# Nanobody mutations against a Methanoculleus UPF0033 protein

The target is a UPF0033 domain-containing protein from Methanoculleus.

Target sequence: MYADLTADCIGACEAPMLIVKEMFGRLKKGQVLQVETDKPGVVQDVTSWAESQGFSIEEQLKNAGVTTLYIRKTAEWSEEQEKTVQTAEQRR

Starting nanobody, numbered sequentially rather than by an antibody scheme: QVQLQESGGGLVQAGGSLRLSCVASGRTDDIFIMVWFRQAPGKERKFVAAIAELGTGYAESVKGRFTISRDNAKNTVHLQMNSLKPEDTAVYYCHSWALYTGRKYWGKGTQVTVSS

Structure prediction before any mutation:
Amino acid sequence: MYADLTADCIGACEAPMLIVKEMFGRLKKGQVLQVETDKPGVVQDVTSWAESQGFSIEEQLKNAGVTTLYIRKTAEWSEEQEKTVQTAEQRR
Amino acid sequence: QVQLQESGGGLVQAGGSLRLSCVASGRTDDIFIMVWFRQAPGKERKFVAAIAELGTGYAESVKGRFTISRDNAKNTVHLQMNSLKPEDTAVYYCHSWALYTGRKYWGKGTQVTVSS
Repeated sequence: MYADLTADCIGACEAPMLIVKEMFGRLKKGQVLQVETDKPGVVQDVTSWAESQGFSIEEQLKNAGVTTLYIRKTAEWSEEQEKTVQTAEQRR
Repeated sequence: QVQLQESGGGLVQAGGSLRLSCVASGRTDDIFIMVWFRQAPGKERKFVAAIAELGTGYAESVKGRFTISRDNAKNTVHLQMNSLKPEDTAVYYCHSWALYTGRKYWGKGTQVTVSS
């Protein structure tokens, strides 16, 4: 399975959302981020974030306690654009 | 290909301050994040703070007391530690990731000891 960047969040990866967003922001539209983690909380946080942004989770694999997610950047995204959406939602 | 070197550790009384530095050398153009971890004797290595292009993150136990910052060259990262407590005693490690290679780098650590 092909990915353009890999976020290895196995073990000592305590700022996973900062790492994921940094790498994802550097992808071009249509490119794929692979996320590897042994932490169910990271899987939940990354999955929820991707779904909230409308990105496609192309594949999710689990082997020996490690979950691998493949997330496609299906639309242009930046942290400024995300902050605008979050602010509008919070106003409600 | 990347070497990380911590400095600034030492012995300090509770309530005091220390400023740690981490210098990255070698092929650093691919480094996208710099992180501080700490490890107390007999315990797991724990996250302290991180800095990347999009922002910073802190462990809850250090928020308001510690500040991570980066030099203009982005090859040196600092951890300003204020209002130090004995619980902050640990070896502090600098950690970084390379974006395209996926390589992870660790420094050798610097000891911080906070006496009561």

All structures here are computed, and every binding outcome is a prediction drawn from a modelled interface, not a measurement.

## Positions in CDR2 and CDR3

Round 1 makes L54K in the binder's CDR2. The starting design, our first incumbent, has no reliable pose on the target, so Leu54 has no known partners. Binding with L54K is predicted to worsen. The variant cannot be placed reliably either, leaving no contacts to explain the drop.

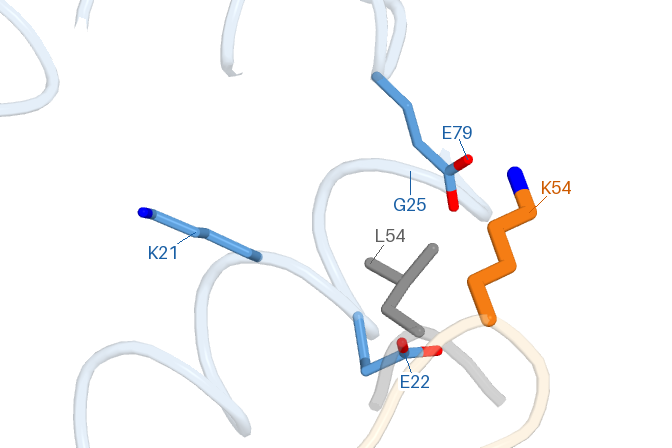
L54K, with the old side chain in gray, the new one in orange, and target Lys21, Glu22, Gly25 and Glu79 in blue. The close-ups each come from a single predicted structure, whose polar contacts are dashed; only those that persist from model to model count as bonds in the text.

Round 2 makes K104N in CDR3, where the partners of Lys104 are likewise unknown. The K104N variant is predicted to engage the target less strongly than the incumbent does. Its pose remains uncertain. The lost positive charge may matter, but no contact in this round shows that.

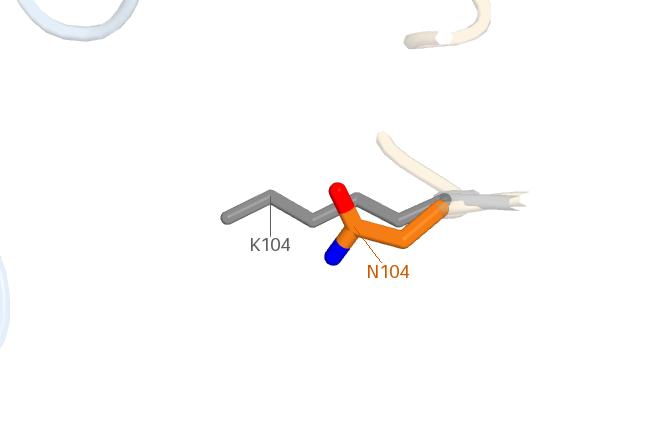
K104N, with the old binder laid onto the new pose and no target residue near enough to draw.

Round 3 makes H95M at the base of CDR3, replacing a histidine with no assignable contacts. The takeaway for H95M is that predicted binding holds roughly steady. Met95 forms no lasting contact with the target, and the starting design stays.

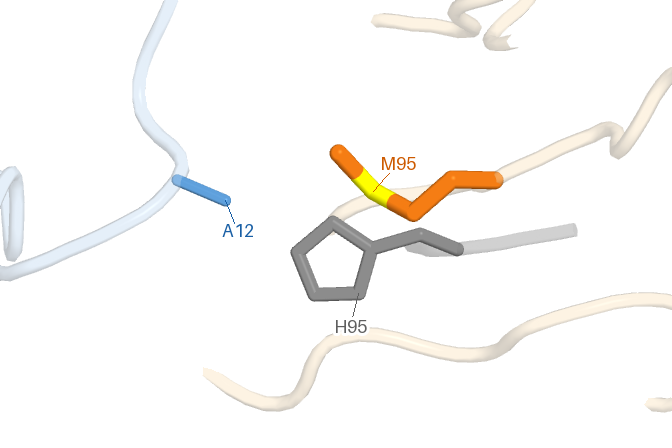
H95M, shown with target Ala12.

Round 4 makes W97R, also in CDR3, where the uncertain pose leaves Trp97 without defined partners. The computed binding call for W97R is a gain. The complex now has a credible pose, with Arg97 hydrogen bonding to the backbone of target Asp8 and resting against Ile19. Arginine probably suits this spot because its aliphatic stem can lie on a hydrophobic side chain while its tip donates hydrogen bonds. W97R is carried forward.

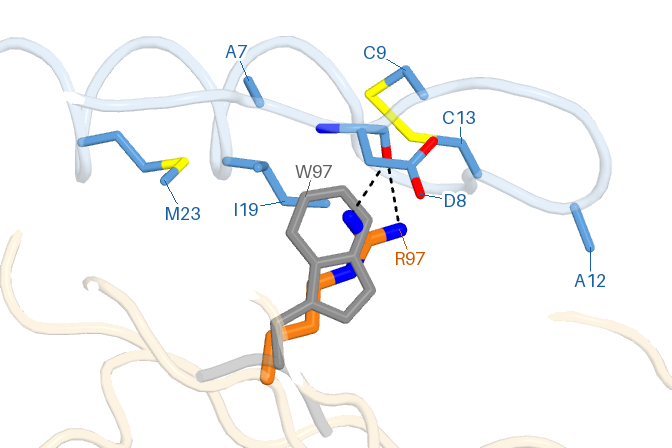
W97R, among target Ala7, Asp8, Cys9, Ala12, Cys13, Ile19 and Met23.

## Around the target's Leu18 to Arg26 helix

Round 5 makes L99E in CDR3. In the incumbent, Leu99 lies against target Leu5, on a strand, and Met23 and Arg26, on a helix. In the L99E variant, the modelled interaction with the target is greatly weakened, and the pose becomes unreliable again. Although Arg26 could offer a complementary charge, the patch is largely nonpolar, and burying a carboxylate there probably costs more than it returns.

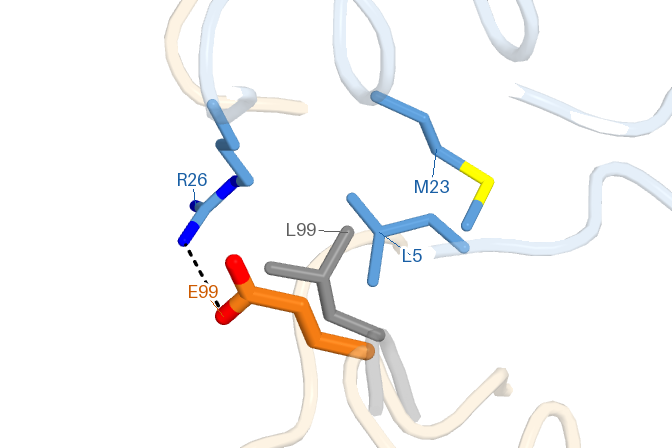
L99E, beside target Leu5, Met23 and Arg26.

Round 6 changes CDR2 by T56I, at a threonine that only grazes target Leu18. What follows for predicted binding is no net effect. Ile56 has no consistent contact, so the extra hydrophobic surface apparently goes unused. Thr56 stays.

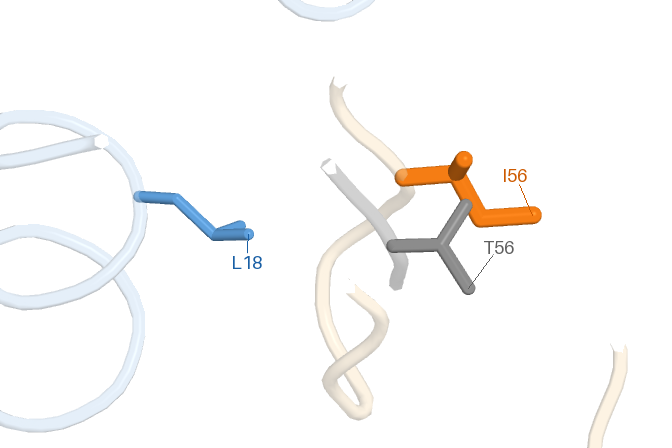
T56I, near target Leu18.

Round 7 makes F32T in CDR1, where Phe32 spans target Ile19, Glu22 and Met23. Binding with F32T is predicted to worsen sharply. The variant has no dependable pose. A short, polar threonine presumably cannot cover the stretch of helix that the phenyl ring does.

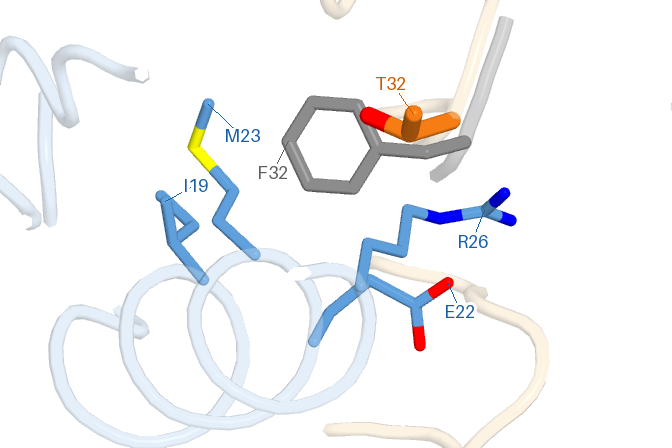
F32T, facing target Ile19, Glu22, Met23 and Arg26.

Round 8 makes A52S in CDR2, where Ala52 tucks against target Leu18 and Glu22. The A52S variant is expected to engage the target less strongly than the incumbent does. Ser52 keeps touching Glu22 and hydrogen bonds to it, but loses Leu18. Binder Glu53 also loses its backbone hydrogen bond to Glu22, while moving away from the like charge of target Glu79. The new hydroxyl seems to trade one hydrogen bond for another at the cost of nonpolar packing.

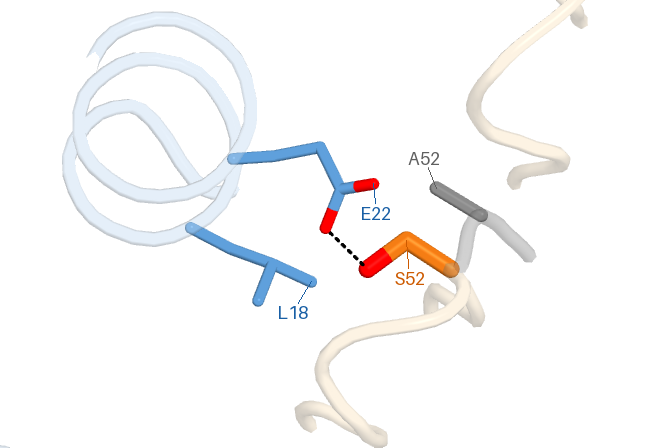
A52S, with target Leu18 and Glu22.

Round 9 makes F32L, again replacing the CDR1 ring that covers target Ile19, Glu22 and Met23. The takeaway for F32L is that predicted binding deteriorates. Leu32 retains Glu22 and Met23 but no longer reaches Ile19. Elsewhere, binder Leu54 picks up target Trp77, and the salt bridge from binder Lys104 to target Asp8 disappears. Leucine does less harm than threonine, which suggests that this position needs both hydrophobicity and the ring's breadth.

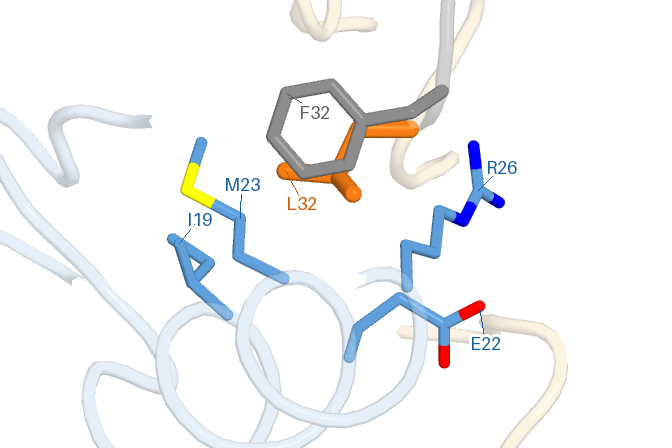
F32L, facing target Ile19, Glu22, Met23 and Arg26.

Round 10 pairs I33L in CDR1 with Y100R in CDR3. Ile33 sits on target Leu18 and Ile19, and Tyr100 on target Leu5. The computed binding call for the pair is a loss. Leu33 keeps only Ile19, and Arg100 hardly reaches Leu5, although binder Glu53 again moves clear of target Glu79. Both mutations thin the hydrophobic packing, a plausible cause, but their shares cannot be separated.

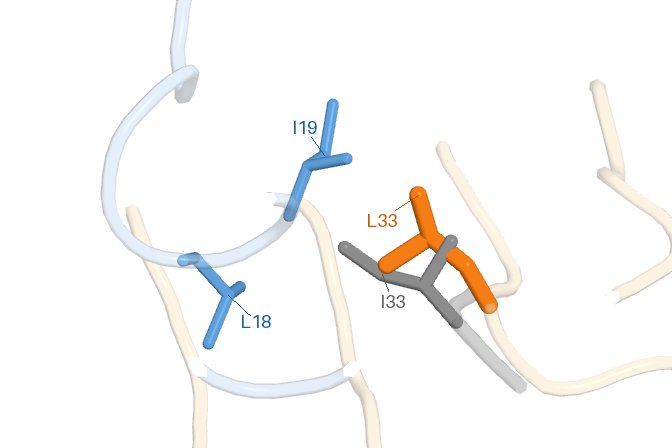
I33L, with target Leu18 and Ile19.

## CDR2 and the neighbouring loops

Round 11 makes L54H. In the incumbent, which carries W97R alone, Leu54 lies against target Lys21, Glu22 and Glu79, and its backbone hydrogen bonds to both glutamates. In the L54H variant, the modelled interaction with the target is strengthened. His54 still packs against Glu22 and Glu79 and now hydrogen bonds to them through its side chain, while its backbone bonds to Glu22 and Lys83. Binder Glu53 gains a salt bridge with target Arg26 and exchanges one acidic neighbour, Glu79, for another, Glu22.

A ring that can both pack and hydrogen bond likely fits this acidic site better than leucine does. Lysine was unfavorable here, albeit before W97R, so positive charge alone is a doubtful explanation. L54H joins the incumbent.

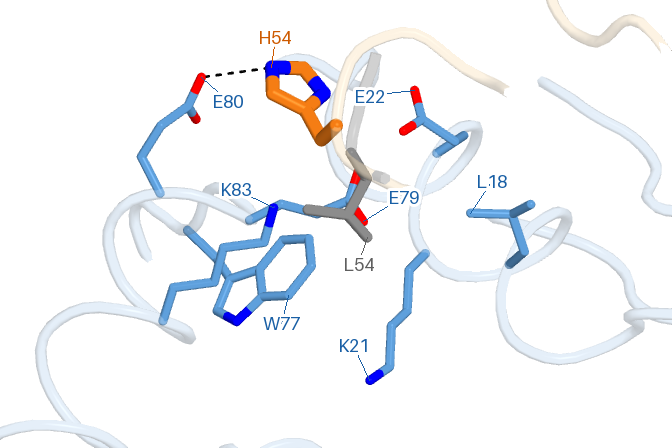
L54H, among target Leu18, Lys21, Glu22, Trp77, Glu79, Glu80 and Lys83.

Round 12 changes the binder by G57K in CDR2 and L99I in CDR3. Gly57 just brushes target Leu18, while Leu99 covers Leu5, Met23 and Arg26. What follows for predicted binding is enhancement. Lys57 reaches Ala15 in a target loop, and Ile99 keeps the same partners as leucine. The gain could come from the added contact or from a subtly different fit at position 99, so neither mutation gets sole credit. Both are carried forward.

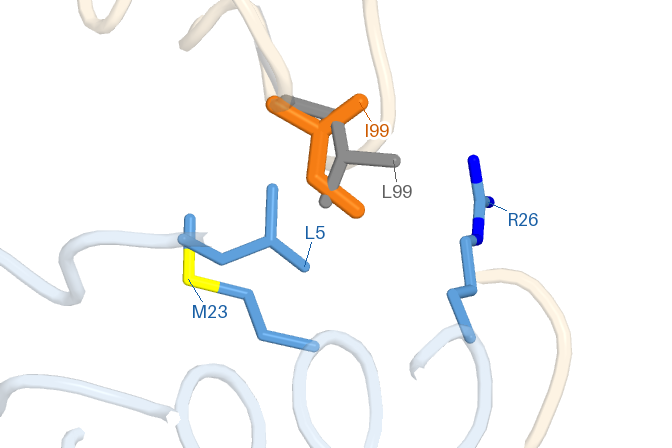
L99I, beside target Leu5, Met23 and Arg26.

Round 13 makes T56L in CDR2, where Thr56 still only skims target Leu18. Binding with T56L is predicted to hold about level. Leu56 touches Leu18 just as lightly. Together with T56I, this suggests a position at the rim of the interface, where a larger hydrophobic side chain has little to bury. The incumbent is unchanged.

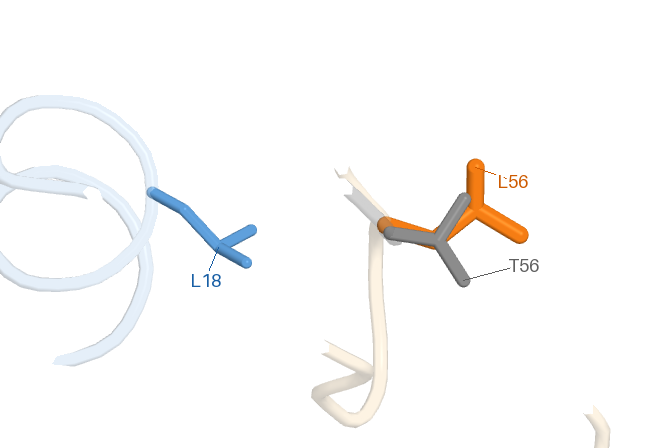
T56L, near target Leu18.

Round 14 combines F32W in CDR1 with R97I in CDR3. Phe32 covers target Ile19, Glu22 and Met23, and Arg97 links the Asp8 backbone with Ile19. The double variant is predicted to engage the target far less strongly than the incumbent does. Trp32 makes no stable contact, and Ile97 only grazes Ile19, with no side-chain donor for Asp8. Binder Ile33 also loses target Leu18, and binder Ile99 loses Leu5. An oversized ring, a missing hydrogen bond or both could be loosening the interface.

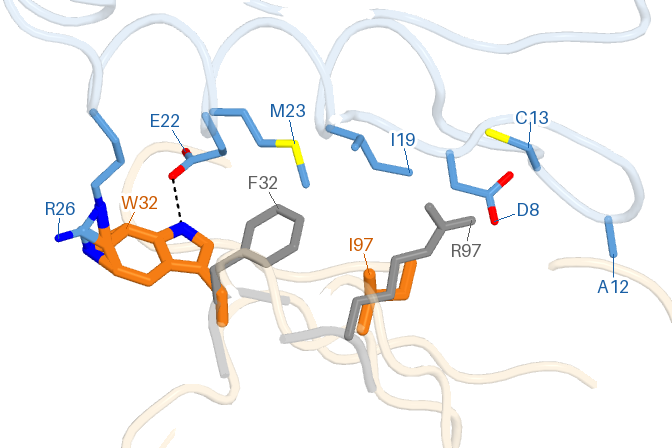
F32W and R97I, with target Asp8, Ala12, Cys13, Ile19, Glu22, Met23 and Arg26.

Round 15 makes G55N in CDR2, where Gly55 lightly touches target Leu18 and Glu22. The takeaway for G55N is that computed binding deteriorates. Asn55 packs against Leu18, hydrogen bonds to Glu79 and bonds to Glu22 through its backbone, while binder Ala52 loses Leu18. These contacts do not readily explain the decline. Glycine may permit a loop shape that a side chain disturbs.

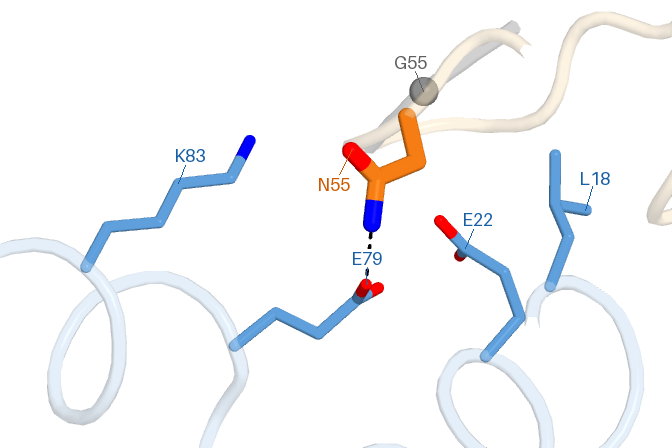
G55N, with target Leu18, Glu22, Glu79 and Lys83.

Round 16 makes I99L and T101S in CDR3. Ile99 rests on target Leu5, Met23 and Arg26, and Thr101 has no persistent partner. The predicted binding call for the pair is essentially no change. Leu99 takes up the same contacts, and Ser101 stays uninvolved. The patch appears to accept either leucine or isoleucine, though the accompanying T101S keeps this from being a clean comparison. The incumbent stands.

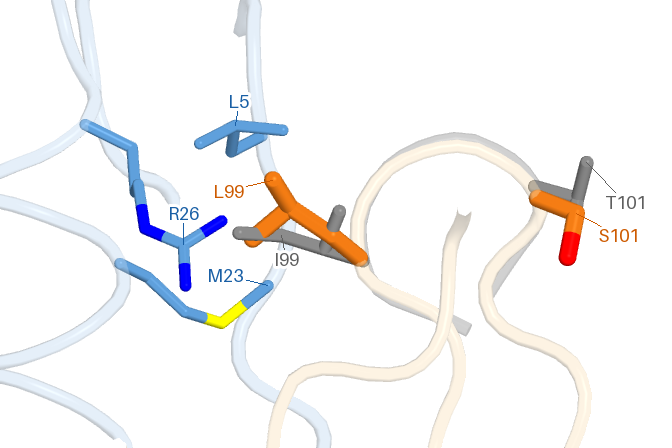
I99L and T101S, with target Leu5, Met23 and Arg26.

## What the target wants

The best design is the round 12 variant, carrying L54H, G57K, W97R and L99I. It is predicted to bind far better than the start, with moderate confidence in the modelled interface.

Final sequence: QVQLQESGGGLVQAGGSLRLSCVASGRTDDIFIMVWFRQAPGKERKFVAAIAEHGTKYAESVKGRFTISRDNAKNTVHLQMNSLKPEDTAVYYCHSRAIYTGRKYWGKGTQVTVSS

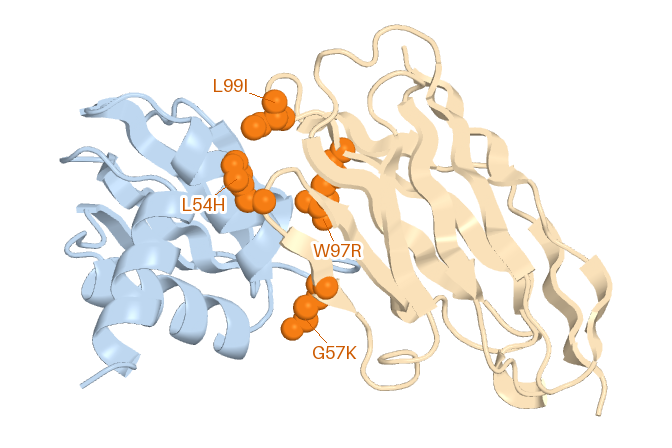
The whole final complex, with the target in pale blue, the binder in pale orange, and side chains that differ from the start as orange spheres.

The predictions favor close nonpolar coverage of target Leu18, Ile19 and Met23, extending to Leu5. On the binder, that means phenylalanine at 32, a small alanine at 52, and isoleucine or leucine at 99. Ile33 and Tyr100 complete this surface and look worth keeping, though they were only changed together.

Around that core, the models favor well-placed hydrogen bonding and charge. Binder Arg97 bonds to the backbone of target Asp8, and Lys104 forms a salt bridge with its side chain. His54 hydrogen bonds to target Glu22, Glu79 and, in the final model, Glu80, with its backbone reaching Lys83. Binder Lys57 and framework Phe47 rest on the target loop at Ala15 and Glu14, respectively. Binder Glu53 remains close to target Glu22, a possible repulsion that no round tests directly.

The predictions argue against glutamate at binder position 99, smaller side chains at 32, and the F32W and R97I combination. They also disfavor serine at 52 and asparagine at 55, despite the hydrogen bonds these add, and, in the starting background, lysine at 54 and asparagine at 104. Extra hydrophobic bulk at 56 brings no expected benefit.